# Designing a minibinder against a phage baseplate assembly protein

A tryptophan on a target helix offers a broad aromatic face to any binder. Nearby lie aliphatic side chains, several charges and a strand edge. The target is a phage baseplate assembly protein from Gammaproteobacteria, possibly just one domain of it.

Target sequence: MSSASGAAVEGESHLKQSIEDILLTPVGSRLMRREYGSALFSLLDQPDNEVTRLRLISAAVIALWKWEPRITPTQITFESVAQGARTMTISAQRSDSLSAITTDITI

Starting 85-residue binder: MSKKKKKKDREREEAREAMLDIMLRHFKKMRAKMRGGDSEERKRRAKKILKILAKIFAQNGFSADDVSEVMDEVIDRLDDEDDDQ

This is the structural model for those sequences.
Amino acid sequence: MSSASGAAVEGESHLKQSIEDILLTPVGSRLMRREYGSALFSLLDQPDNEVTRLRLISAAVIALWKWEPRITPTQITFESVAQGARTMTISAQRSDSLSAITTDITI
Amino acid sequence: MSKKKKKKDREREEAREAMLDIMLRHFKKMRAKMRGGDSEERKRRAKKILKILAKIFAQNGFSADDVSEVMDEVIDRLDDEDDDQ
């Protein structure tokens, strides 16, 4: 175990924060950057079925592709945690180190 | 033949239709926003996003055959639109 793992955790933490910020910011909610964010929130009132999952996946991938070029999404999964809420788990590969990162958001 | 199988077939067809709609809308939207380059370069860049989506859909249990057929249909429809331009 080396101190290099600490530096990788700090860079990974910064990328996780970026992913969370992009996905949790509704498109149109920033005055200076109205296109920034994701369309996830427009989908939250829809029933939990396969079509809604397709739409949620596409909204996340498009937002990350547009706003976080340092990663490439590789897997997106969902878990219902409470009535009306879901945990979305995003796995991505970093383009700079070929390592995978995984982060969760609640939507 | 059970009622569960009929419901499962309907859900699969709805998912296929949603994939087609999603991919057509995003491909057209990305092409419309891309400036510079020629039509083939913009089409090539938009296909890269569609490939990422297709992989993730297949990992989420959607049929790889359906995903592939939808991608081919999206590409065919967009080639027809280029003829209209």

All structures and binding outcomes here are computed predictions, not measurements. Each variant is compared with the parent sequence, the best design so far. Mutated positions always belong to the binder, which meets the target through two helices and the loop after the second.

## M19V, L53S, N60M and F62W

Met19 touches target Leu54, and Leu53 touches target Ser58 and Val61. In the loop, Asn60 contacts target Ile57 and hydrogen-bonds to the Ile76 backbone, while Phe62 meets target Glu50 and Leu54. What do these mutations do to predicted binding?

They impair it severely, and the parent stays. No reliable bound arrangement emerges, so we can only suspect the loss of hydrophobic bulk and a hydrogen-bonding side chain.

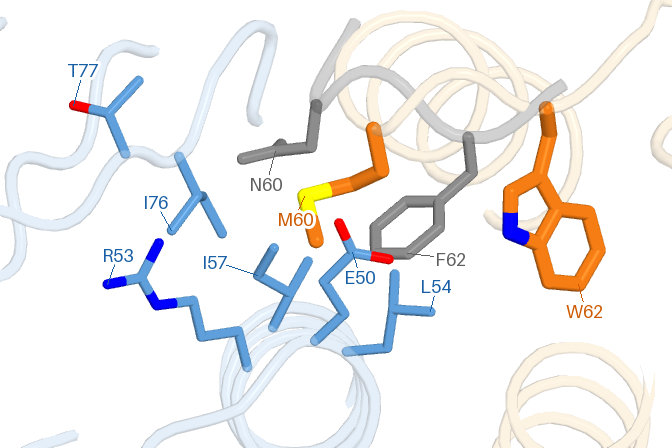
N60M and F62W near target Glu50, Leu54, Ile57 and Ile76, with old side chains gray, new ones orange and target residues blue. Only one of the repeated predictions is pictured each time, with dashes for its possible hydrogen bonds; a bond that most other predictions lack is treated as absent in the text.

## F57Y and Q59N

On the second helix, Phe57 rests against target Leu54 and Ile57, while Gln59 grazes target Thr74 and Gln75. Would swapping in this variant improve our design?

Yes, an improvement is predicted, and it becomes the parent. Tyr57 keeps both contacts and adds a hydrogen bond to target Ser58. Asn59 hydrogen-bonds to the target's Thr74 backbone and, through its own backbone, to Gln75. The loop also reaches target Arg53. Either mutation could help by adding polar bonds without sacrificing packing.

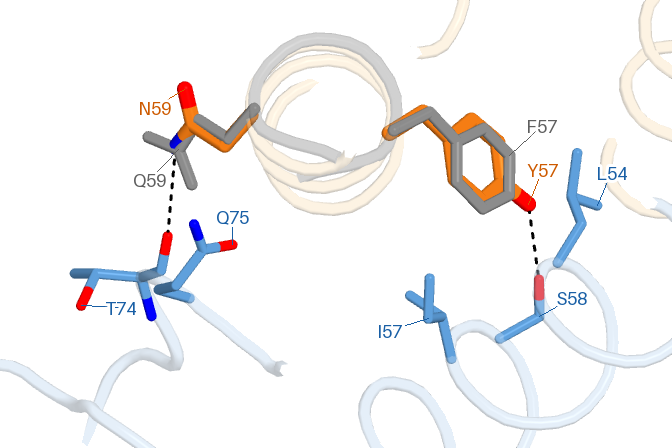
F57Y and Q59N beside target Leu54, Ile57, Ser58, Thr74 and Gln75.

## I52P and I56G

Both isoleucines lie on the second helix, Ile52 against target Trp65 and Thr72, and Ile56 against target Pro73, Thr74 and Gln75. Where does this variant stand relative to the parent?

Far behind in predicted binding, so it is dropped. The complex cannot be modelled with confidence. Proline and glycine both tend to destabilize helices, and two substantial hydrophobic side chains disappear.

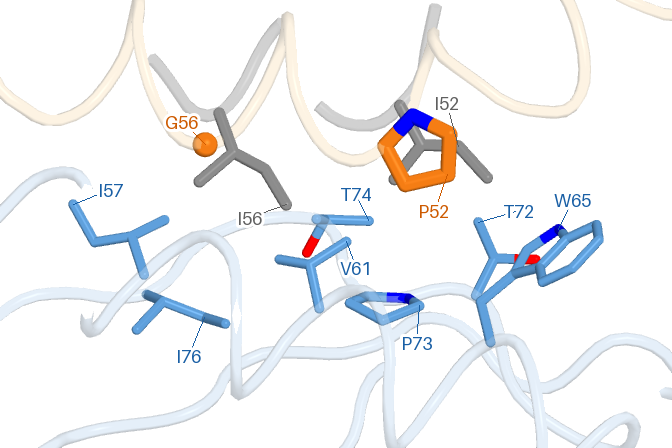
I52P and I56G near target Trp65, Thr72, Pro73 and Thr74.

## H26A, E41A and I49L

His26, on the first helix, touches target Ile62. On the second, Glu41 has no lasting partner and Ile49 touches target Trp65. Is predicted binding worse or better with these mutations?

Better, and all three carry forward. Ala26 and Leu49 keep the old contacts, and Ala41 makes none. Binder Arg45 now lies against Trp65 and hydrogen-bonds to its backbone, perhaps because the changes let the helices settle differently.

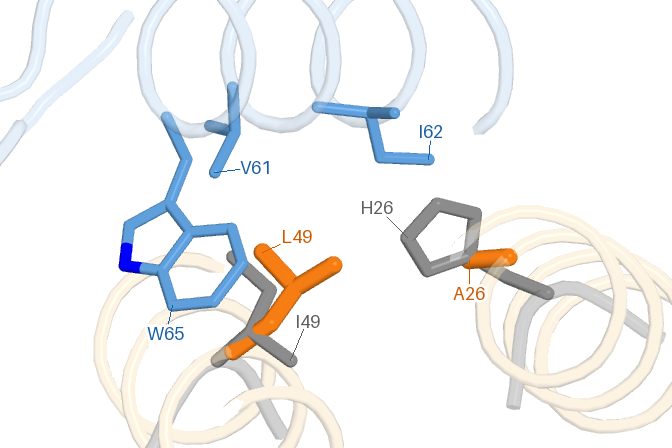
H26A and I49L with target Val61, Ile62 and Trp65.

## M34F, L49R and L53F

Met34 makes no regular target contact, Leu49 touches target Trp65, and Leu53 sits against target Ser58 and Val61. Should this be considered a gain-of-binding variant?

No, it is predicted to lose binding and is set aside. Phe34 finds no partner, Arg49 still meets Trp65, and Phe53 spreads to target Ile62 and Trp65. Binder Arg45 loses its hold on Trp65, suggesting crowding or repulsion between neighboring arginines.

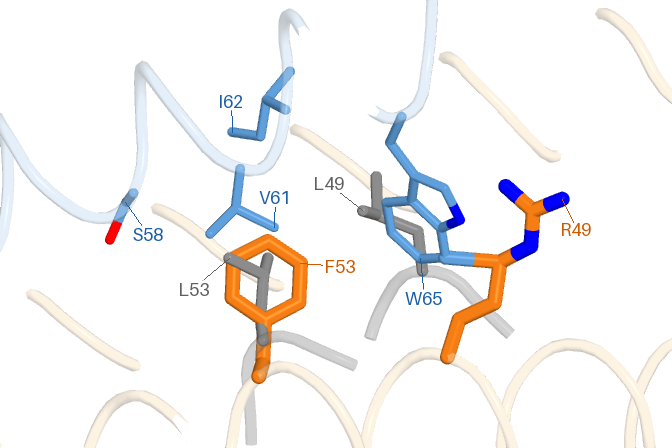
L49R and L53F against target Ser58, Val61, Ile62 and Trp65.

## A15L, M30L, Y57W and N60D

Ala15 brushes target Val51 and Leu54, and Met30 touches target Trp65. Tyr57 meets target Leu54, Ile57 and Ser58, and Asn60 meets target Ile57 and Ile76. Is predicted binding up, down or flat?

Flat, so the parent remains. Leu15 adds packing on target Glu50, Val51 and Leu54, and Leu30 keeps Trp65. The new Trp57 retains Leu54 and the Ser58 bond but leaves Ile57. Asp60 exchanges the Ile76 bond for a backbone bond to target Arg53. Gains and losses may cancel.

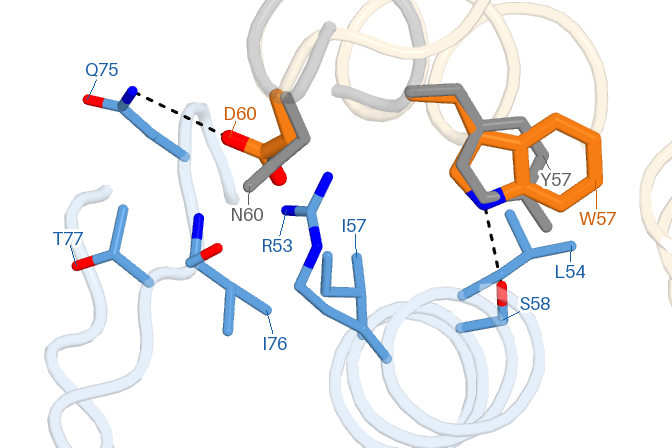
Y57W and N60D near target Arg53, Leu54, Ile57, Ser58 and Ile76.

## M30L and N60S

Met30 lies on target Trp65, while Asn60 touches target Ile57 and bonds to the Ile76 backbone. How do these mutations affect predicted binding?

They impair it, and neither is kept. Leu30 still touches Trp65, but Ser60 holds only a backbone bond to target Arg53. Binder Arg45 also loses its bond to Trp65. The missing hydrogen bonds may matter, though similar losses accompanied the previous, neutral variant.

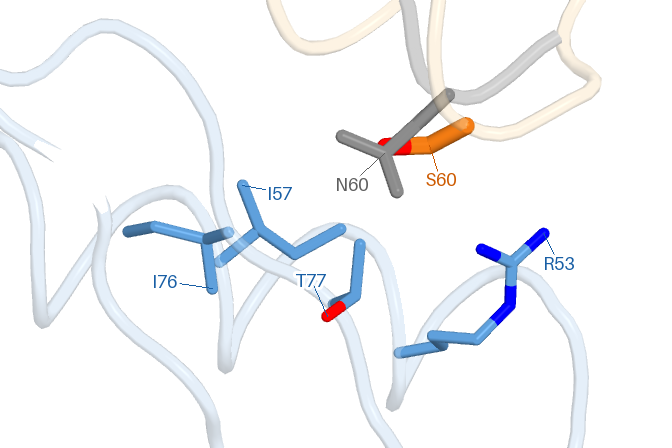
N60S with target Arg53, Ile57 and Ile76.

## I52K and F62L

Ile52 spans target Trp65 and Thr72, and Phe62 covers target Leu54 and its neighborhood. Would this variant be a better design than the parent?

No, it is a large predicted setback and is discarded. Lys52 touches only Thr72, Leu62 touches only target Glu50, and binder Arg45 leaves Trp65. Adding a charge and removing a ring probably weakens hydrophobic packing at both ends of the site.

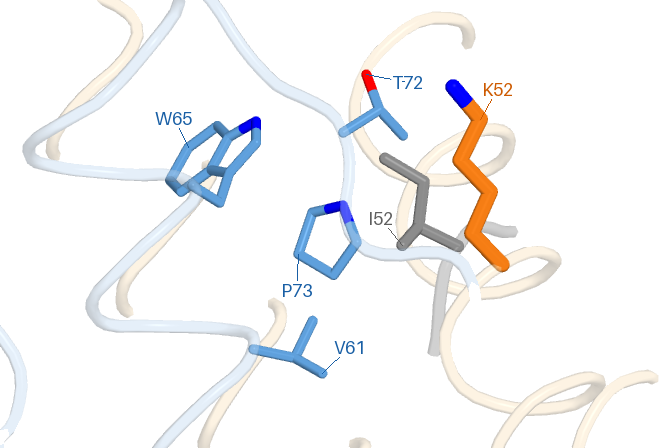
I52K near target Val61, Trp65, Thr72 and Pro73.

## D21H and Y57I

Asp21 forms a salt bridge with target Arg55. Tyr57 contacts target Leu54 and Ile57 and bonds to Ser58. Where does this variant rank in predicted binding?

Behind the parent, which stays. His21 has no stable partner, and the isoleucine at binder position 57 touches only Leu54. Each mutation removes a polar interaction, so either could be responsible.

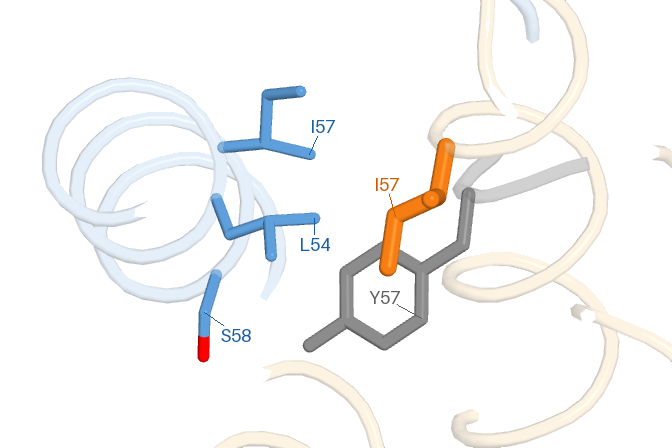
Y57I beside target Leu54, Ile57 and Ser58.

## E14L, A15I, I56V and N60S

Glu14 and Ala15 skim target Val51, with Ala15 also near Leu54. Ile56 rests on target Pro73, Thr74 and Gln75, and Asn60 meets target Ile57 and Ile76. Is binding expected to be worse or better?

Better, making this the new parent. Leu14 remains peripheral, Ile15 packs against target Glu50, and Val56 keeps its predecessor's contacts while adding target Val61. Ser60 now bonds to both target Arg53 and the Ile76 backbone. The smaller valine may let the strand sit closer, which could explain why serine does more here than before.

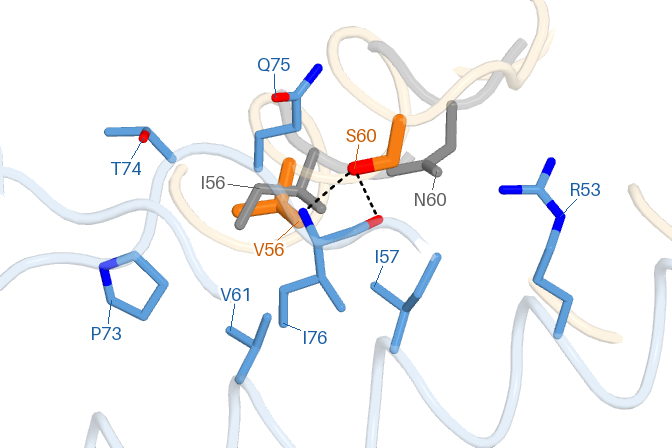
I56V and N60S with target Arg53, Val61, Pro73, Thr74, Gln75 and Ile76.

## L14V, I22M, K33M and Y57H

Leu14 grazes target Val51, Ile22 covers target Leu54, Arg55 and Ser58, and Lys33 sits near the like-charged target Lys66. Tyr57 meets target Leu54, Ile57 and Ser58. Does this variant gain predicted binding?

No, it loses heavily and is dropped. Val14 changes little, and Met33 replaces repulsion with packing on Lys66. However, Met22 loses Arg55, and His57 loses Leu54 despite keeping the Ser58 bond. That bond apparently cannot compensate for thinner central packing.

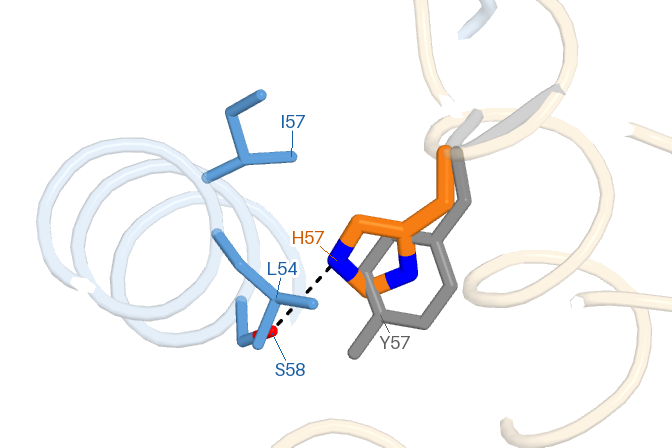
Y57H near target Leu54, Ile57 and Ser58.

## I22L, R45H, S60L and F62W

Ile22 touches target Leu54, Arg55 and Ser58, and Arg45 touches target Trp65. Ser60 bonds to target Arg53 and Ile76, while Phe62 rests on Arg53 and Leu54. Up, down or flat for modelled binding?

Sharply down, so the parent stands. His45 gains a bond to Trp65, but Leu22 leaves Ser58, Trp62 leaves Arg53, and Leu60 trades both hydrogen bonds for contact with target Ile57. Binder Asn59 also releases target Gln75, suggesting that the bulkier loop disturbs the strand contacts.

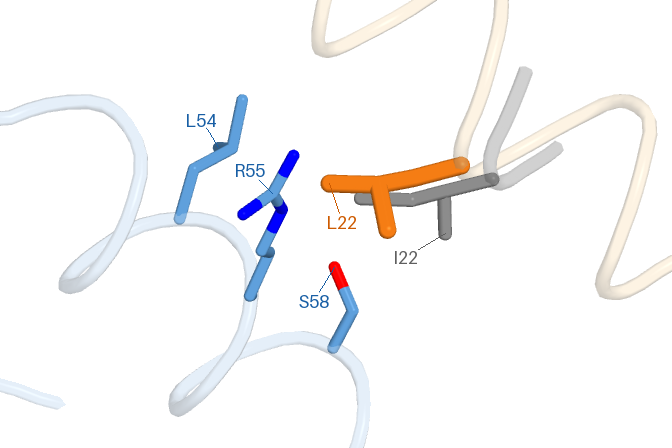
I22L beside target Leu54, Arg55 and Ser58.

## L14F, I15M, R45Y and Y57I

Leu14 brushes target Val51, Ile15 touches target Glu50, and Arg45 touches target Trp65. Tyr57 engages target Leu54, Ile57 and Ser58. What happens to predicted binding?

It weakens, and the variant is rejected. Phe14 packs on Val51, while Met15 and Tyr45 keep the old partners. Isoleucine at binder position 57 again reaches only Leu54, and the loop loses target Arg53. The tyrosine is a plausible missing piece, though never tested alone.

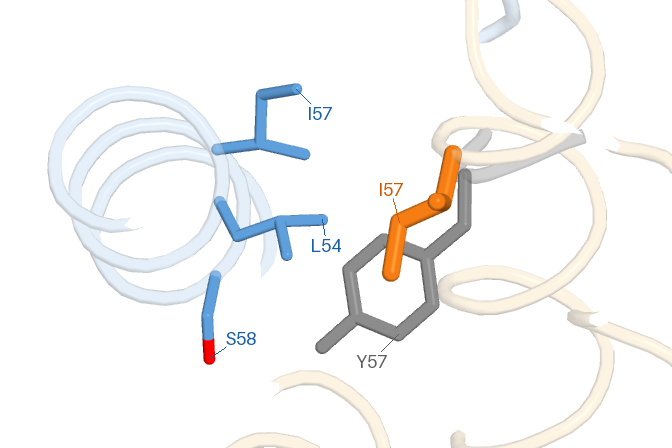
Y57I with target Leu54, Ile57 and Ser58.

## I15T, M30Q, L49I and N59D

Ile15 touches target Glu50, Met30 and Leu49 flank target Trp65, and Asn59 bonds to target Thr74 and Gln75. Would adopting this variant improve predicted binding?

No, it is a lateral change and the parent stays. Thr15 and Gln30 make only light contact, Ile49 keeps Trp65, and Asp59 retains just the backbone bond to Gln75. A new bond from binder Glu11 to the Glu50 backbone may offset these losses.

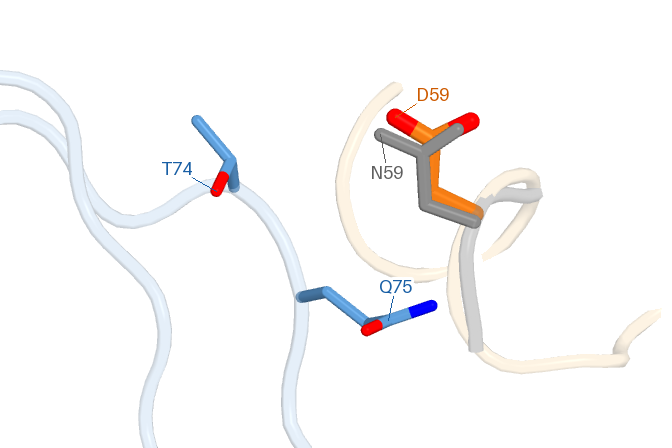
N59D beside target Thr74 and Gln75.

## E11R, M30L, A32K and S60N

Glu11 grazes target Glu50, Met30 touches target Trp65, Ala32 has no regular partner, and Ser60 bonds to target Arg53 and Ile76. Where does this variant stand against the parent?

Behind in predicted binding, so it is not kept. Arg11 forms a salt bridge with Glu50, while Leu30 and Lys32 change no partners. Asn60 keeps the Ile76 bond but exchanges Arg53 for target Ile57. Binder Val56 loses target Pro73 and Gln75, so a poorer strand fit may outweigh the salt bridge.

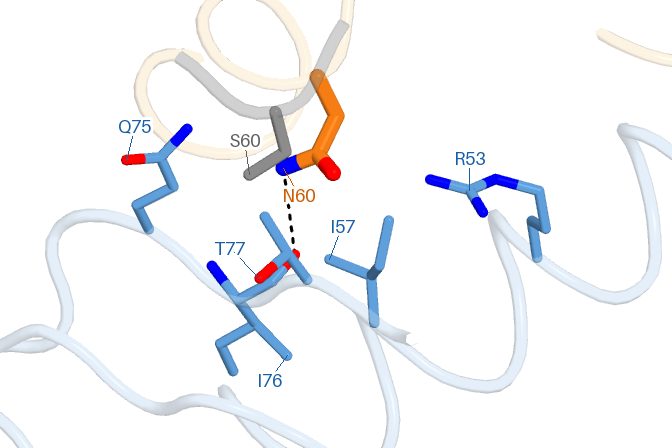
S60N near target Arg53, Ile57, Gln75 and Ile76.

## I22L, M30W and Y57F

Ile22 lies on target Leu54, Arg55 and Ser58, and Met30 on target Trp65. Tyr57 touches target Leu54 and Ile57 and bonds to Ser58. Is predicted binding worse or better?

Worse, leaving the parent in place. Leu22 keeps its partners, and Trp30 extends to target Lys66, but binder Arg45 leaves Trp65. Phe57 packs as before without the hydroxyl needed to bond to Ser58. Either loss could explain the decline.

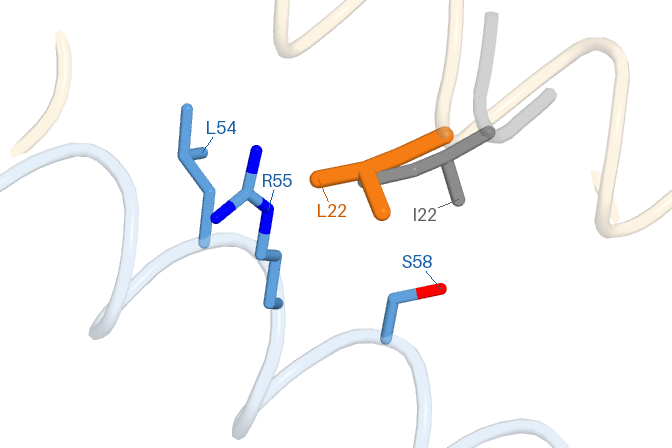
I22L against target Leu54, Arg55 and Ser58.

## F27L and K55R

Phe27 has no persistent target contact, and Lys55 only skims target Thr74. Does this count as a gain-of-binding variant?

No, predicted binding is neutral and the parent is retained. Both replacements remain peripheral, which probably explains the tolerance. A salt bridge between binder Asp21 and target Arg55 reappears without evident benefit.

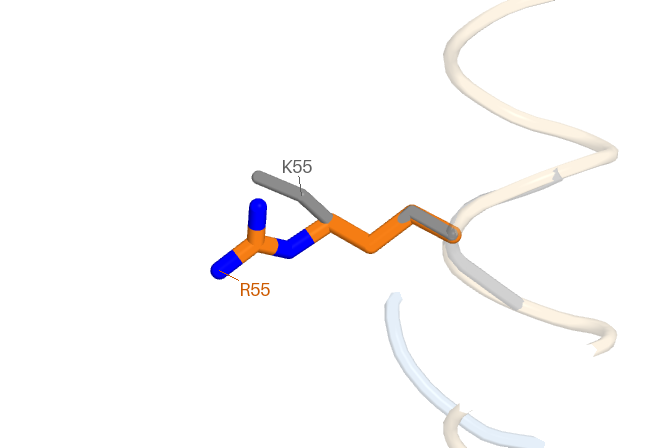
K55R on the binder, with no target residue close enough to draw.

## M30L, L49V, V56M and G61E

Met30 and Leu49 touch target Trp65. Val56 meets target Val61, Pro73, Thr74 and Gln75, and Gly61 brushes target Arg53. Does predicted binding go up, go down or stay flat?

It goes down, and the variant is discarded. Leu30 and Val49 keep Trp65, Met56 extends to target Ile76, and Glu61 forms a salt bridge with Arg53. Yet binder Ile22 and Tyr57 lose target Ser58, and Arg45 leaves Trp65. The longer methionine may push the helix out of position.

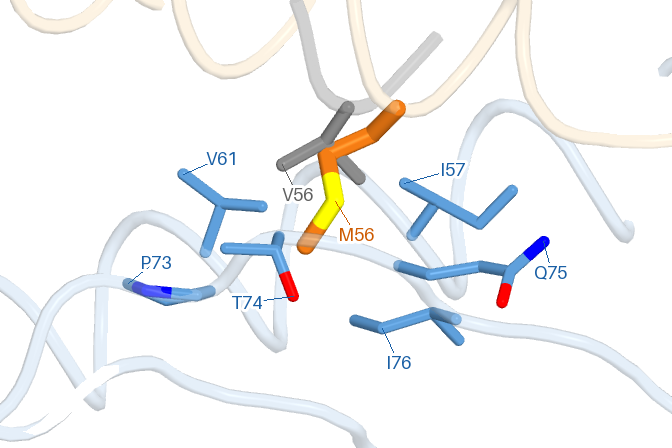
V56M with target Val61, Pro73, Thr74, Gln75 and Ile76.

## What this target wants from a binder

The best design carries E14L, A15I, H26A, E41A, I49L, I56V, F57Y, Q59N and N60S. It is predicted to bind far better than the start, with a confidently modelled interface.

Final sequence: MSKKKKKKDRERELIREAMLDIMLRAFKKMRAKMRGGDSEARKRRAKKLLKILAKVYANSGFSADDVSEVMDEVIDRLDDEDDDQ

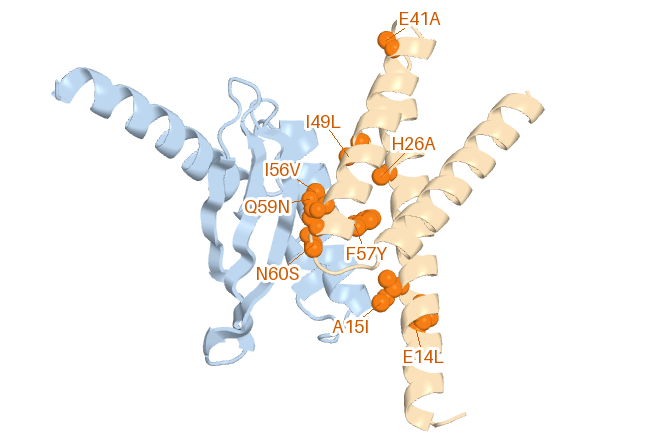
The final complex, with the target pale blue, the binder pale orange and side chains that differ from the start as orange spheres.

Because the mutations came in groups, individual preferences are inferences. The predictions favor hydrophobic coverage of the target's Leu54-to-Val61 stretch by binder Met19, Ile22, Leu53 and Phe62. Binder position 57 appears to want a large ring that both packs on target Leu54 and bonds to Ser58. Tyrosine does both, and tryptophan appears tolerated.

Around target Trp65, the predictions favor binder Arg45 with flexible or aliphatic side chains at 30 and 49. Along the target strand, they favor hydrophobic Ile52, compact Val56, and small polar residues, Asn59 and Ser60, that can bond to the backbone.

They argue against helix breakers in the second helix, positive charges at binder positions 49 and 52, and bulky hydrophobic replacements in the loop. New salt bridges at the rim bring no predicted gain when central contacts slip.